# Nanobody design against a Fusobacterium TerB family protein

Target, a TerB family tellurite resistance protein from an unclassified Fusobacterium (possibly one domain of it): MLLKQLSNKDKEYFWILTNYLMMADGKIADEEIAIMKEYAEEMEYEKKIEKVSKEEVEKVVENLKSHSPREKRIIYFELLALAFSDLVFADEEKMFLDEVGEKFGISENERNEMIDIVNGLTILYRDIYQFINKNN

Starting nanobody: QVQLVESGGGLVQSGDSLRLSCTASGRISINVLMGWYRQAPGKRRELVADIIGDGNTTYADSVKGRFTISRDNTKDTVYLQMNSLKPEDTAVYYCNAFLGLRGIEYWGKGTQVTVSS

Predicted structure:
């Protein structure tokens, strides 16, 4: 969606956060690997998919706290979209997103608004796929 | 490997009610777009109702006011309450899960609903 708007530094930070989010239970499915590779391609940022420690993530989140609200909202939107690409949304992933959002200064109400926006996009994407897949 | 299993179909008379259930083989996030589709003989599969998030719902015009989609997050189950059934509602009803912005879908095998007049 918005990943091309991030600086190279913020793309590196985002990559660390996505690795942590997608590997929270220590496992990653092939479909999750495919999604992460598409995100790396969108960012024009090629790095290995690898397990990231909680300490590394905490440092990244701390470094991001001083970034502009715009940049933090971009990162948060993209983390939501990634998490919602997974059928199962573990409690660990939810707790992580809530913690990141609070540290970014994004209120619970704002996070709920952002979730509603991503859910709305999901509906529109479903409509697009139905349109292109219909018989001519 | 997620499986969606529909239940609650059957033969009923015009004016009757039925409740369909769709149960997932694993925990389903509320941010997955869950939906009911139906396909009558010789017709295309059509959306009946869907639900995402905190009860954001959509209904086909033909079922508005008669059908209600709901979700029990504690049971990973989505319901379709079908009231005031008509012969035109006769179809195979399918559960669908649509994930994220990438077009990943899961379909159930379907359950037959037959409404006699």
């Amino acid at each position: 969606m918005l990943l091309k708007q991030l600086s190279n530094k913020d793309k590196e930070y985002f990559w660390i956060l996505t690795n942590y989010l997608m590997m929270a239970d220590g496992k990653i499915a092939d479909e999750e690997i495919a999604i992460m590779k598409e995100y790396a391609e969108e960012m024009e940022y090629e790095k290995k998919i690898e397990k990231v420690s909680k300490e590394e993530v905490e440092k990244v989140v701390e470094n991001l706290k001083s970034h502009s609200p715009r940049e933090k909202r971009i990162i948060y939107f993209e983390l939501l979209a990634l998490a919602f690409s997974d059928l199962v949304f573990a409690d660990e992933e939810k707790m992580f997103l809530d913690e990141v959002g609070e540290k970014f200064g994004i209120s619970e109400n704002e996070r709920n608004e952002m979730i509603d926006i991503v859910n709305g996009l999901t509906i529109l994407y479903r409509d697009i796929y139905q349109f292109i897949n219909k018989n001519n | 490997q997620v499986q969606l299993v529909e239940s609650g179909g059957g033969l009923v008379q015009s004016g009757d009610s039925l409740r369909l259930s769709c149960t997932a083989s694993g925990r389903i996030s509320i941010n997955v777009l869950m939906g009911w589709y139906r396909q009558a003989p010789g017709k295309r599969r059509e959306l009946v109702a869907d639900i995402i998030g905190d009860g954001n719902t959509t209904y086909a015009d033909s079922v508005k006011g008669r059908f209600t989609i709901s979700r029990d997050n504690t049971k990973d189950t989505v319901y379709l309450q079908m009231n005031s059934l008509k012969p035109e509602d006769t179809a195979v009803y399918y559960c669908n899960a649509f994930l994220g912005l990438r077009g990943i879908e899961y379909w159930g095998k379907g359950t037959q609903v037959t409404v006699s007049s």

The site spans a target loop around L87, a helical face running from N119 to Q130, and an acidic patch at E38. The nanobody's CDR1 lies along the loop, CDR2 meets the helix, and CDR3 reaches all three. Numbering is sequential along each chain, without an antibody scheme.

All structures and binding changes here are computed, reflecting how a model judges each predicted interface, and none is measured. Each variant is built on and compared with the incumbent, the best design so far.

## The helical face and the L87 loop

L33->F + N56->K is predicted to impair binding severely. Binder L33 packs against target I123 and R126, while N56 has no stable contact. The variant cannot be placed reliably. A rigid ring may crowd the helix, but the lysine's effect is not separated from it.

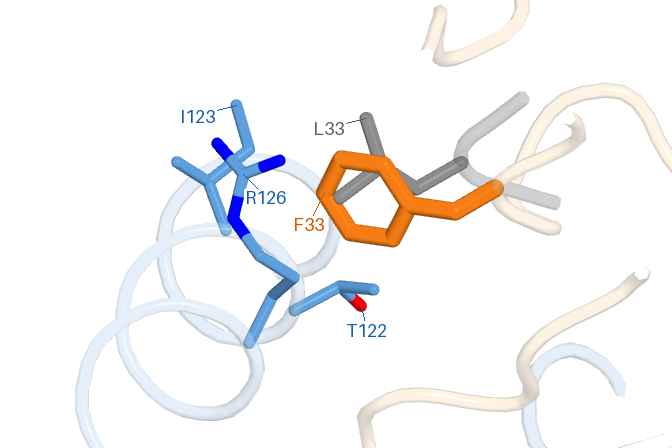
L33->F near target T122, I123 and R126, with the old side chain gray, the new one orange and target residues blue. Throughout, dashed lines are the polar contacts of just the one model drawn; a bond that most other predictions lack is treated as absent in the text.

G100->F leaves predicted affinity essentially unchanged. The glycine's backbone hydrogen bond to target F84 gives way to ring packing against A81, V118, L121, T122 and Y125. Binder L101 shifts from target L121 and Y125 to A81, and binder R102 trades its E38 salt bridge for contact with target E31. Gains and losses appear to cancel, and the glycine stays.

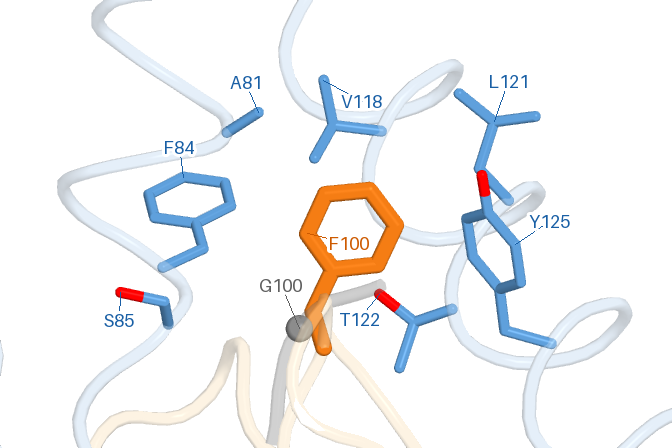
G100->F among target A81, F84, V118, L121, T122 and Y125.

I28->F + S29->F is predicted to bind about as well as the incumbent. Binder position 28 goes from packing on target L87 to grazing it. Position 29 loses its backbone hydrogen bond to L87, keeps target F89 and adds F84. The aromatic packing may only repay what is lost, and neither mutation is kept.

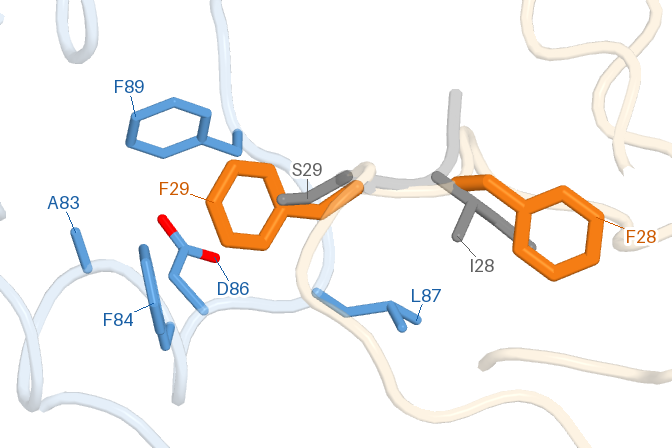
I28->F + S29->F beside target F84, L87 and F89.

## CDR2 and its surroundings

With G55->S, predicted binding barely changes. Neither residue holds a contact with the target, so the hydroxyl has no evident partner there. Binder S29 loses its packing on target F89, and the incumbent stands.

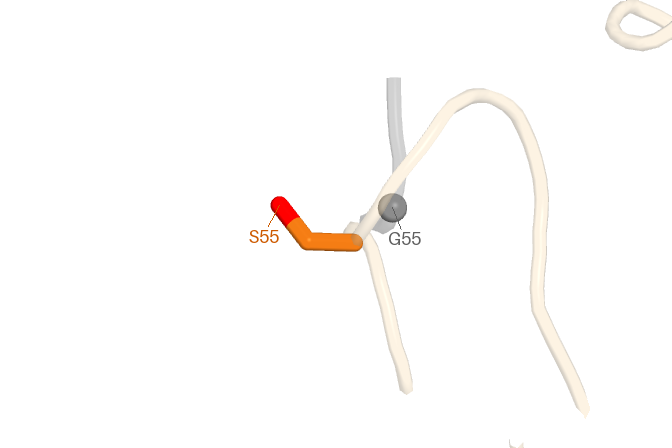
G55->S, with no target residue close enough to be drawn.

T58->Y is predicted to improve binding and becomes the incumbent. The threonine has no lasting contact, and the tyrosine only brushes target R126. Around it, binder L47 gains packing on target R126 and Q130, binder Y37 loses its hydrogen bonds to both, and binder L33 moves from target I123 to T122. The benefit may come from this reseating on the helix more than from the ring's own contact.

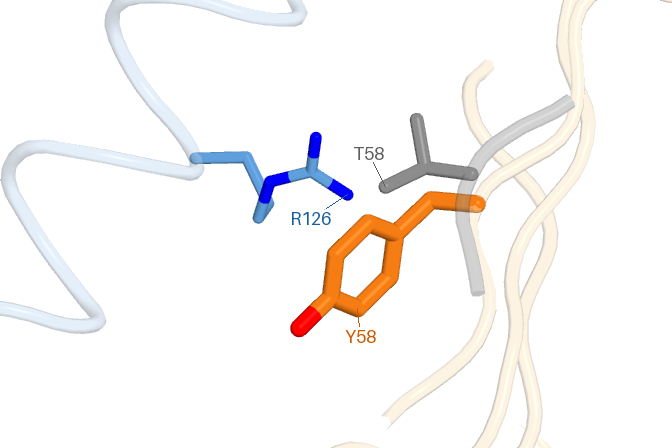
T58->Y beside target R126.

## CDR3 between the helices

N31->S + L101->S is a poorer predicted binder. Binder S31 still packs on target F84 and hydrogen-bonds to N119, but no longer packs on N119. L101 lies against target A81, L121 and Y125, whereas serine scarcely reaches Y125. Binder Y37 regains its bond to target Q130, while L33 and R102 lose packing on target T122 and S85. Emptying a hydrophobic patch is a plausible cost, though either mutation could contribute.

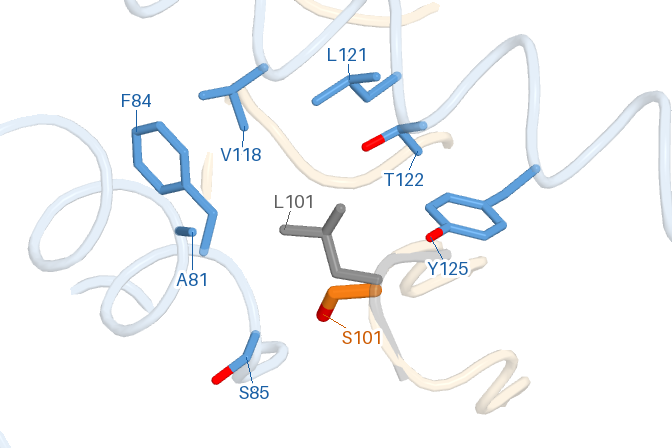
L101->S near target A81, L121 and Y125.

Predicted affinity decreases sharply with G100->L + R102->Q, and no dependable pose emerges. In the incumbent, G100 lightly touches target T122 and Y125, while R102 forms salt bridges with target E31 and E38 and packs on I35 and S85. Glutamine cannot supply that charge. Since position 100 tolerates phenylalanine in the starting design, losing the arginine is the likelier cause, though it is not isolated.

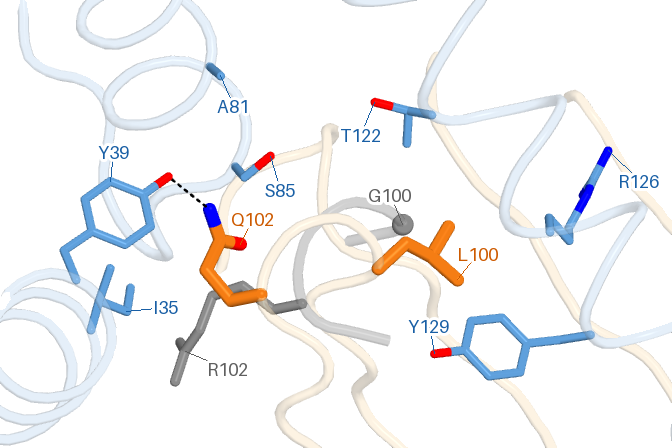
G100->L + R102->Q near target I35, S85, T122 and Y129.

G55->R + G103->P is predicted to bind better, and both mutations are carried forward. Position 55 still has no steady partner. Binder position 103 exchanges a backbone hydrogen bond to target Y129 for packing against it, binder E105 also packs on Y129, and binder I28 loosens from target L87. Proline suits an aromatic neighbor and may stiffen CDR3, but the credit belongs to the pair.

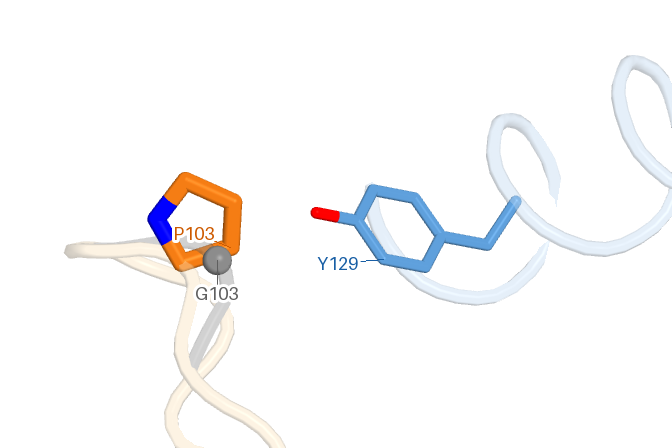
G103->P against target Y129.

## Around target R126

Y58->D is predicted to impair binding. The tyrosine's light touch on target R126 becomes a salt bridge, and binder D50 gains packing on the same arginine. D50 already pairs with R126, so a second carboxylate may add too little to repay the cost of shedding water and losing the ring. Y58 stays.

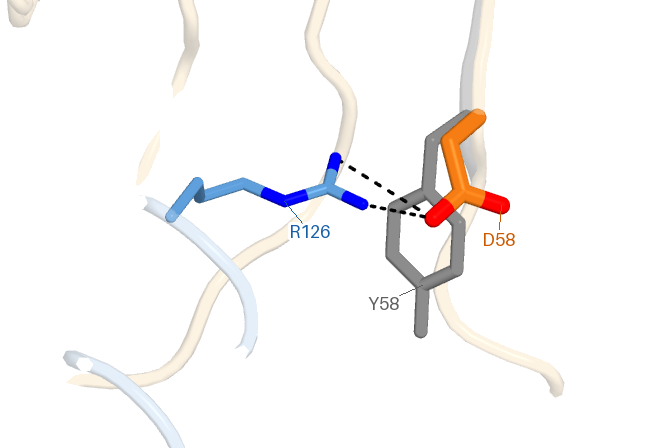
Y58->D beside target R126.

L33->F + R102->Y is a far poorer predicted binder, with no trustworthy pose. Binder L33 packs on target T122 and R126, and R102 packs on target I35 and S85 while pairing with E38. The variant adds bulk at the helix and removes charge at the acidic patch. Both positions have now been changed in two heavy losses, but never alone.

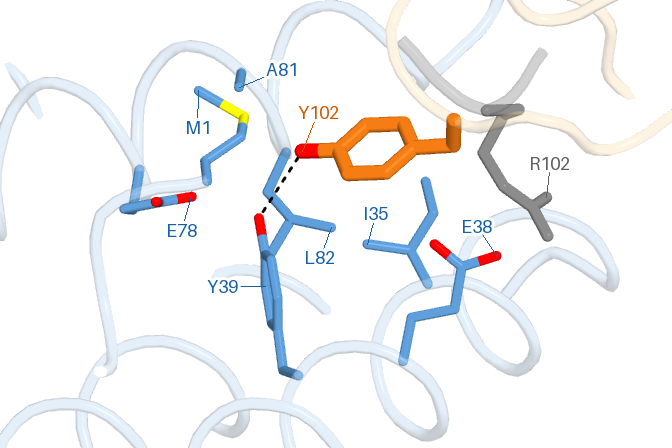
R102->Y near target I35, E38 and Y39.

## The rim of the site

Predicted affinity decreases with I28->K + Y106->W. Binder position 28 loses its faint contact with target L87, and position 106 moves from L87 to target E31. Binder T57 and L101 gain packing on target I123 and Y125, while F98 and R102 lose it on target T122 and S85. Both mutations withdraw hydrophobic cover from L87, which may explain the decline.

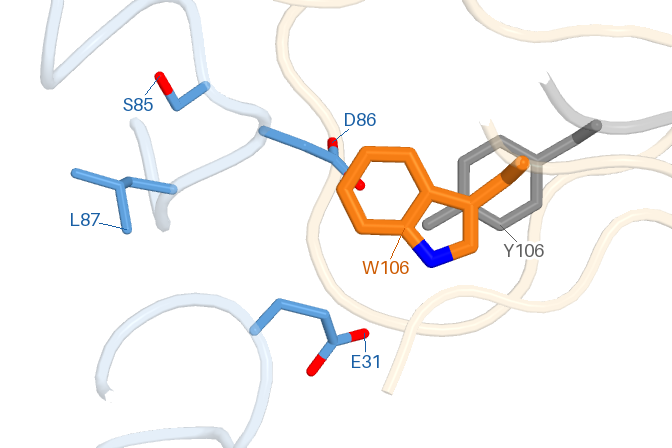
Y106->W near target E31, D86 and L87.

G53->Q + E105->S is predicted to improve binding and takes over as the incumbent. Where glycine has no steady contact, Q53 grazes target I115, D116 and N119. S105 gives up the glutamate's packing on target Y129, and binder T57 replaces I52 against target I123. These small changes do not clearly explain the gain, although removing a negative charge could suit an acidic target.

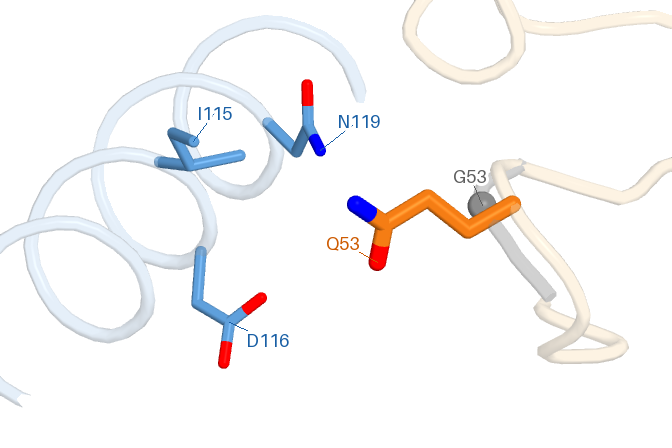
G53->Q near target I115, D116 and N119.

## The center of the interface

N31->F + L99->F is predicted to bind much worse, and the model finds no convincing arrangement. Binder N31 packs on target F84 and N119 and hydrogen-bonds to N119, while L99 fits against target S85, D86 and L87. Phenylalanine cannot make that side-chain bond, and either ring may be too large for its place.

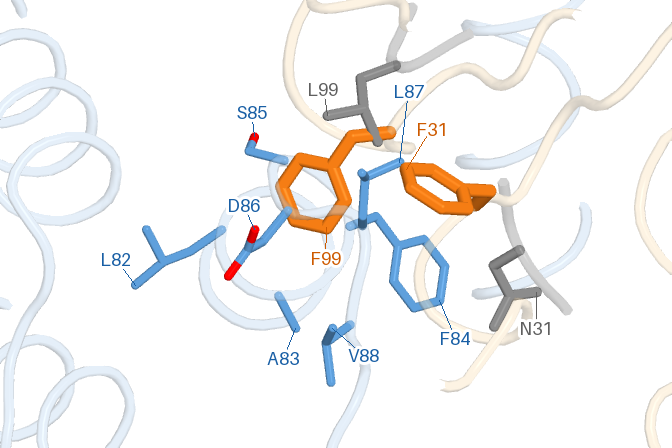
N31->F + L99->F, with the variant laid onto the earlier design's pose, near target F84, S85, D86 and L87.

G100->Y + Y106->V is predicted to impair binding heavily. Binder Y100 packs on target L121, T122 and Y125, where glycine only skims the latter two. Binder L101 loses target L121 and gains S85, which R102 loses. V106 keeps target L87 but lacks the tyrosine's hydrogen bond to target E31. As with phenylalanine, a ring at 100 seems to compete with L101, but that alone is neutral in the starting design, so the new hydroxyl or the loss of Y106 may matter more.

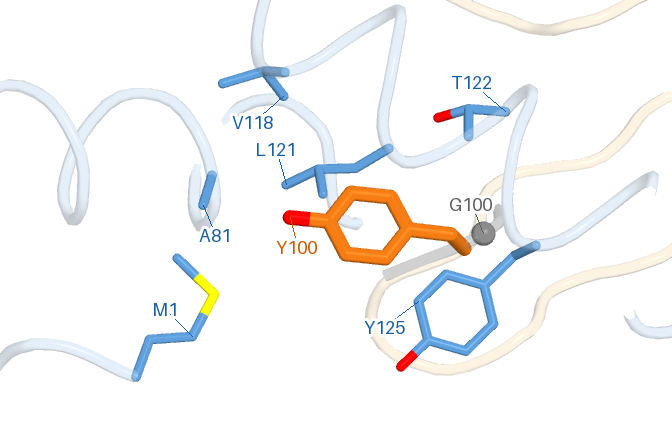
G100->Y among target A81, V118, L121, T122 and Y125.

R27->L + F98->Q sharply lowers predicted affinity and leaves the pose uncertain. Binder R27 forms a salt bridge with target D91, and F98 lies across target T122, Y125 and R126. Leucine removes the charge and glutamine the broad aromatic surface, so either loss could be responsible.

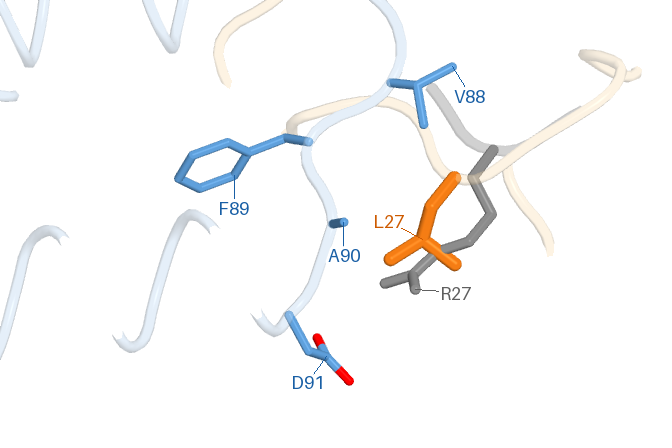
R27->L near target V88, F89 and D91.

I52->Q + A97->F is a much poorer predicted binder, again without a reliable pose. Binder I52 packs on target N119 and T122, and A97 just reaches target L87. A polar amide may pack less well on the helix, while a large ring at the base of CDR3 may disturb the loop.

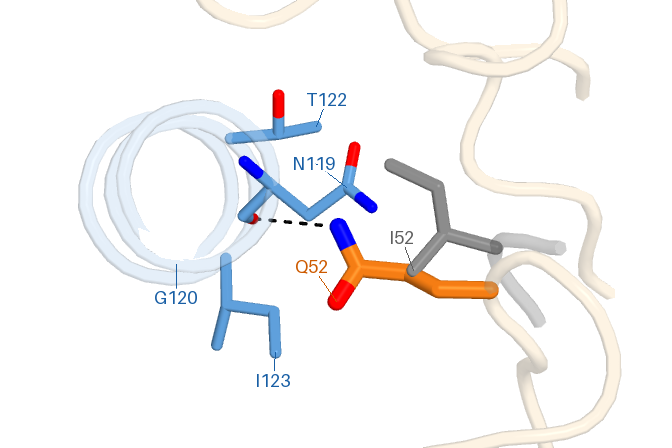
I52->Q near target N119, T122 and I123.

F98->R + L99->R is predicted to bind far worse, and its placement is unresolved. Binder F98 packs on target T122, Y125 and R126, and L99 on target S85, D86 and L87. Arginines here would probably bury charge in a closely packed region, one of them near the positive R126.

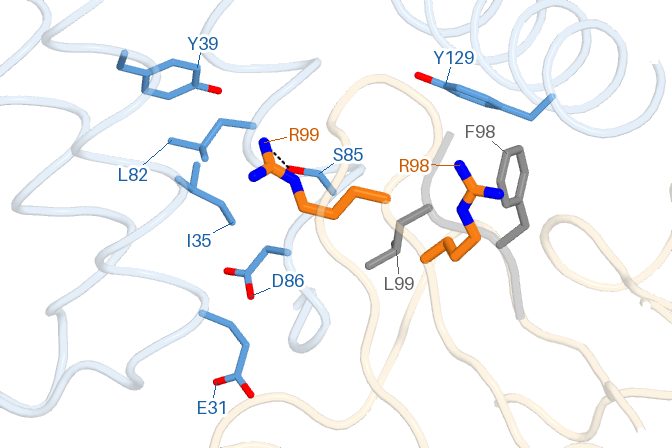
F98->R + L99->R near target E31, I35, S85, D86 and Y129.

## The resulting complex

The best design carries G53->Q + G55->R + T58->Y + G103->P + E105->S: QVQLVESGGGLVQSGDSLRLSCTASGRISINVLMGWYRQAPGKRRELVADIIQDRNTYYADSVKGRFTISRDNTKDTVYLQMNSLKPEDTAVYYCNAFLGLRPISYWGKGTQVTVSS

It is predicted to bind far better than the starting nanobody, with a confidently modelled interface. In this complex, binder R55 forms a salt bridge with target D116, a contact absent when the arginine first appears.

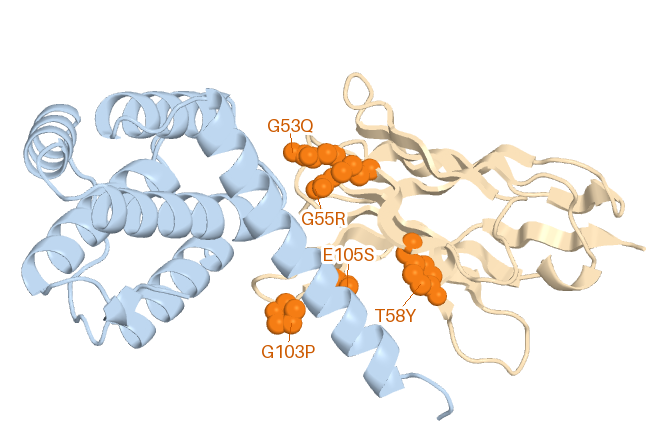
The whole final complex, with the target pale blue, the binder pale orange and side chains that differ from the start as orange spheres.

## What this target wants

The predictions favor keeping a largely hydrophobic center: binder F98, L33 and I52 on the helix around target T122, L99 on the S85 to L87 loop, and L101 against A81 and L121. Binder V2, V32 and Y106 cover target L87, and S29 holds its backbone. Polar partners surround this center, with binder R27 at target D91, R102 at E38, D50 at R126, N31 at N119 and Y106 at E31. The evidence for keeping these comes from contacts and paired mutations, so individual contributions remain uncertain.

Predicted gains lie at the edges. Tyrosine at binder position 58 is favored on its own over threonine and aspartate, while R55 with P103 and Q53 with S105 are supported as pairs.

The predictions argue against variants that put polar or charged residues in the hydrophobic center, remove the charge at binder 27 or 102, or add rings at 31, 33, 97 or 99. Extra contacts are not enough: phenylalanine at 100 brings no predicted gain, and a new salt bridge at 58 comes with a predicted loss.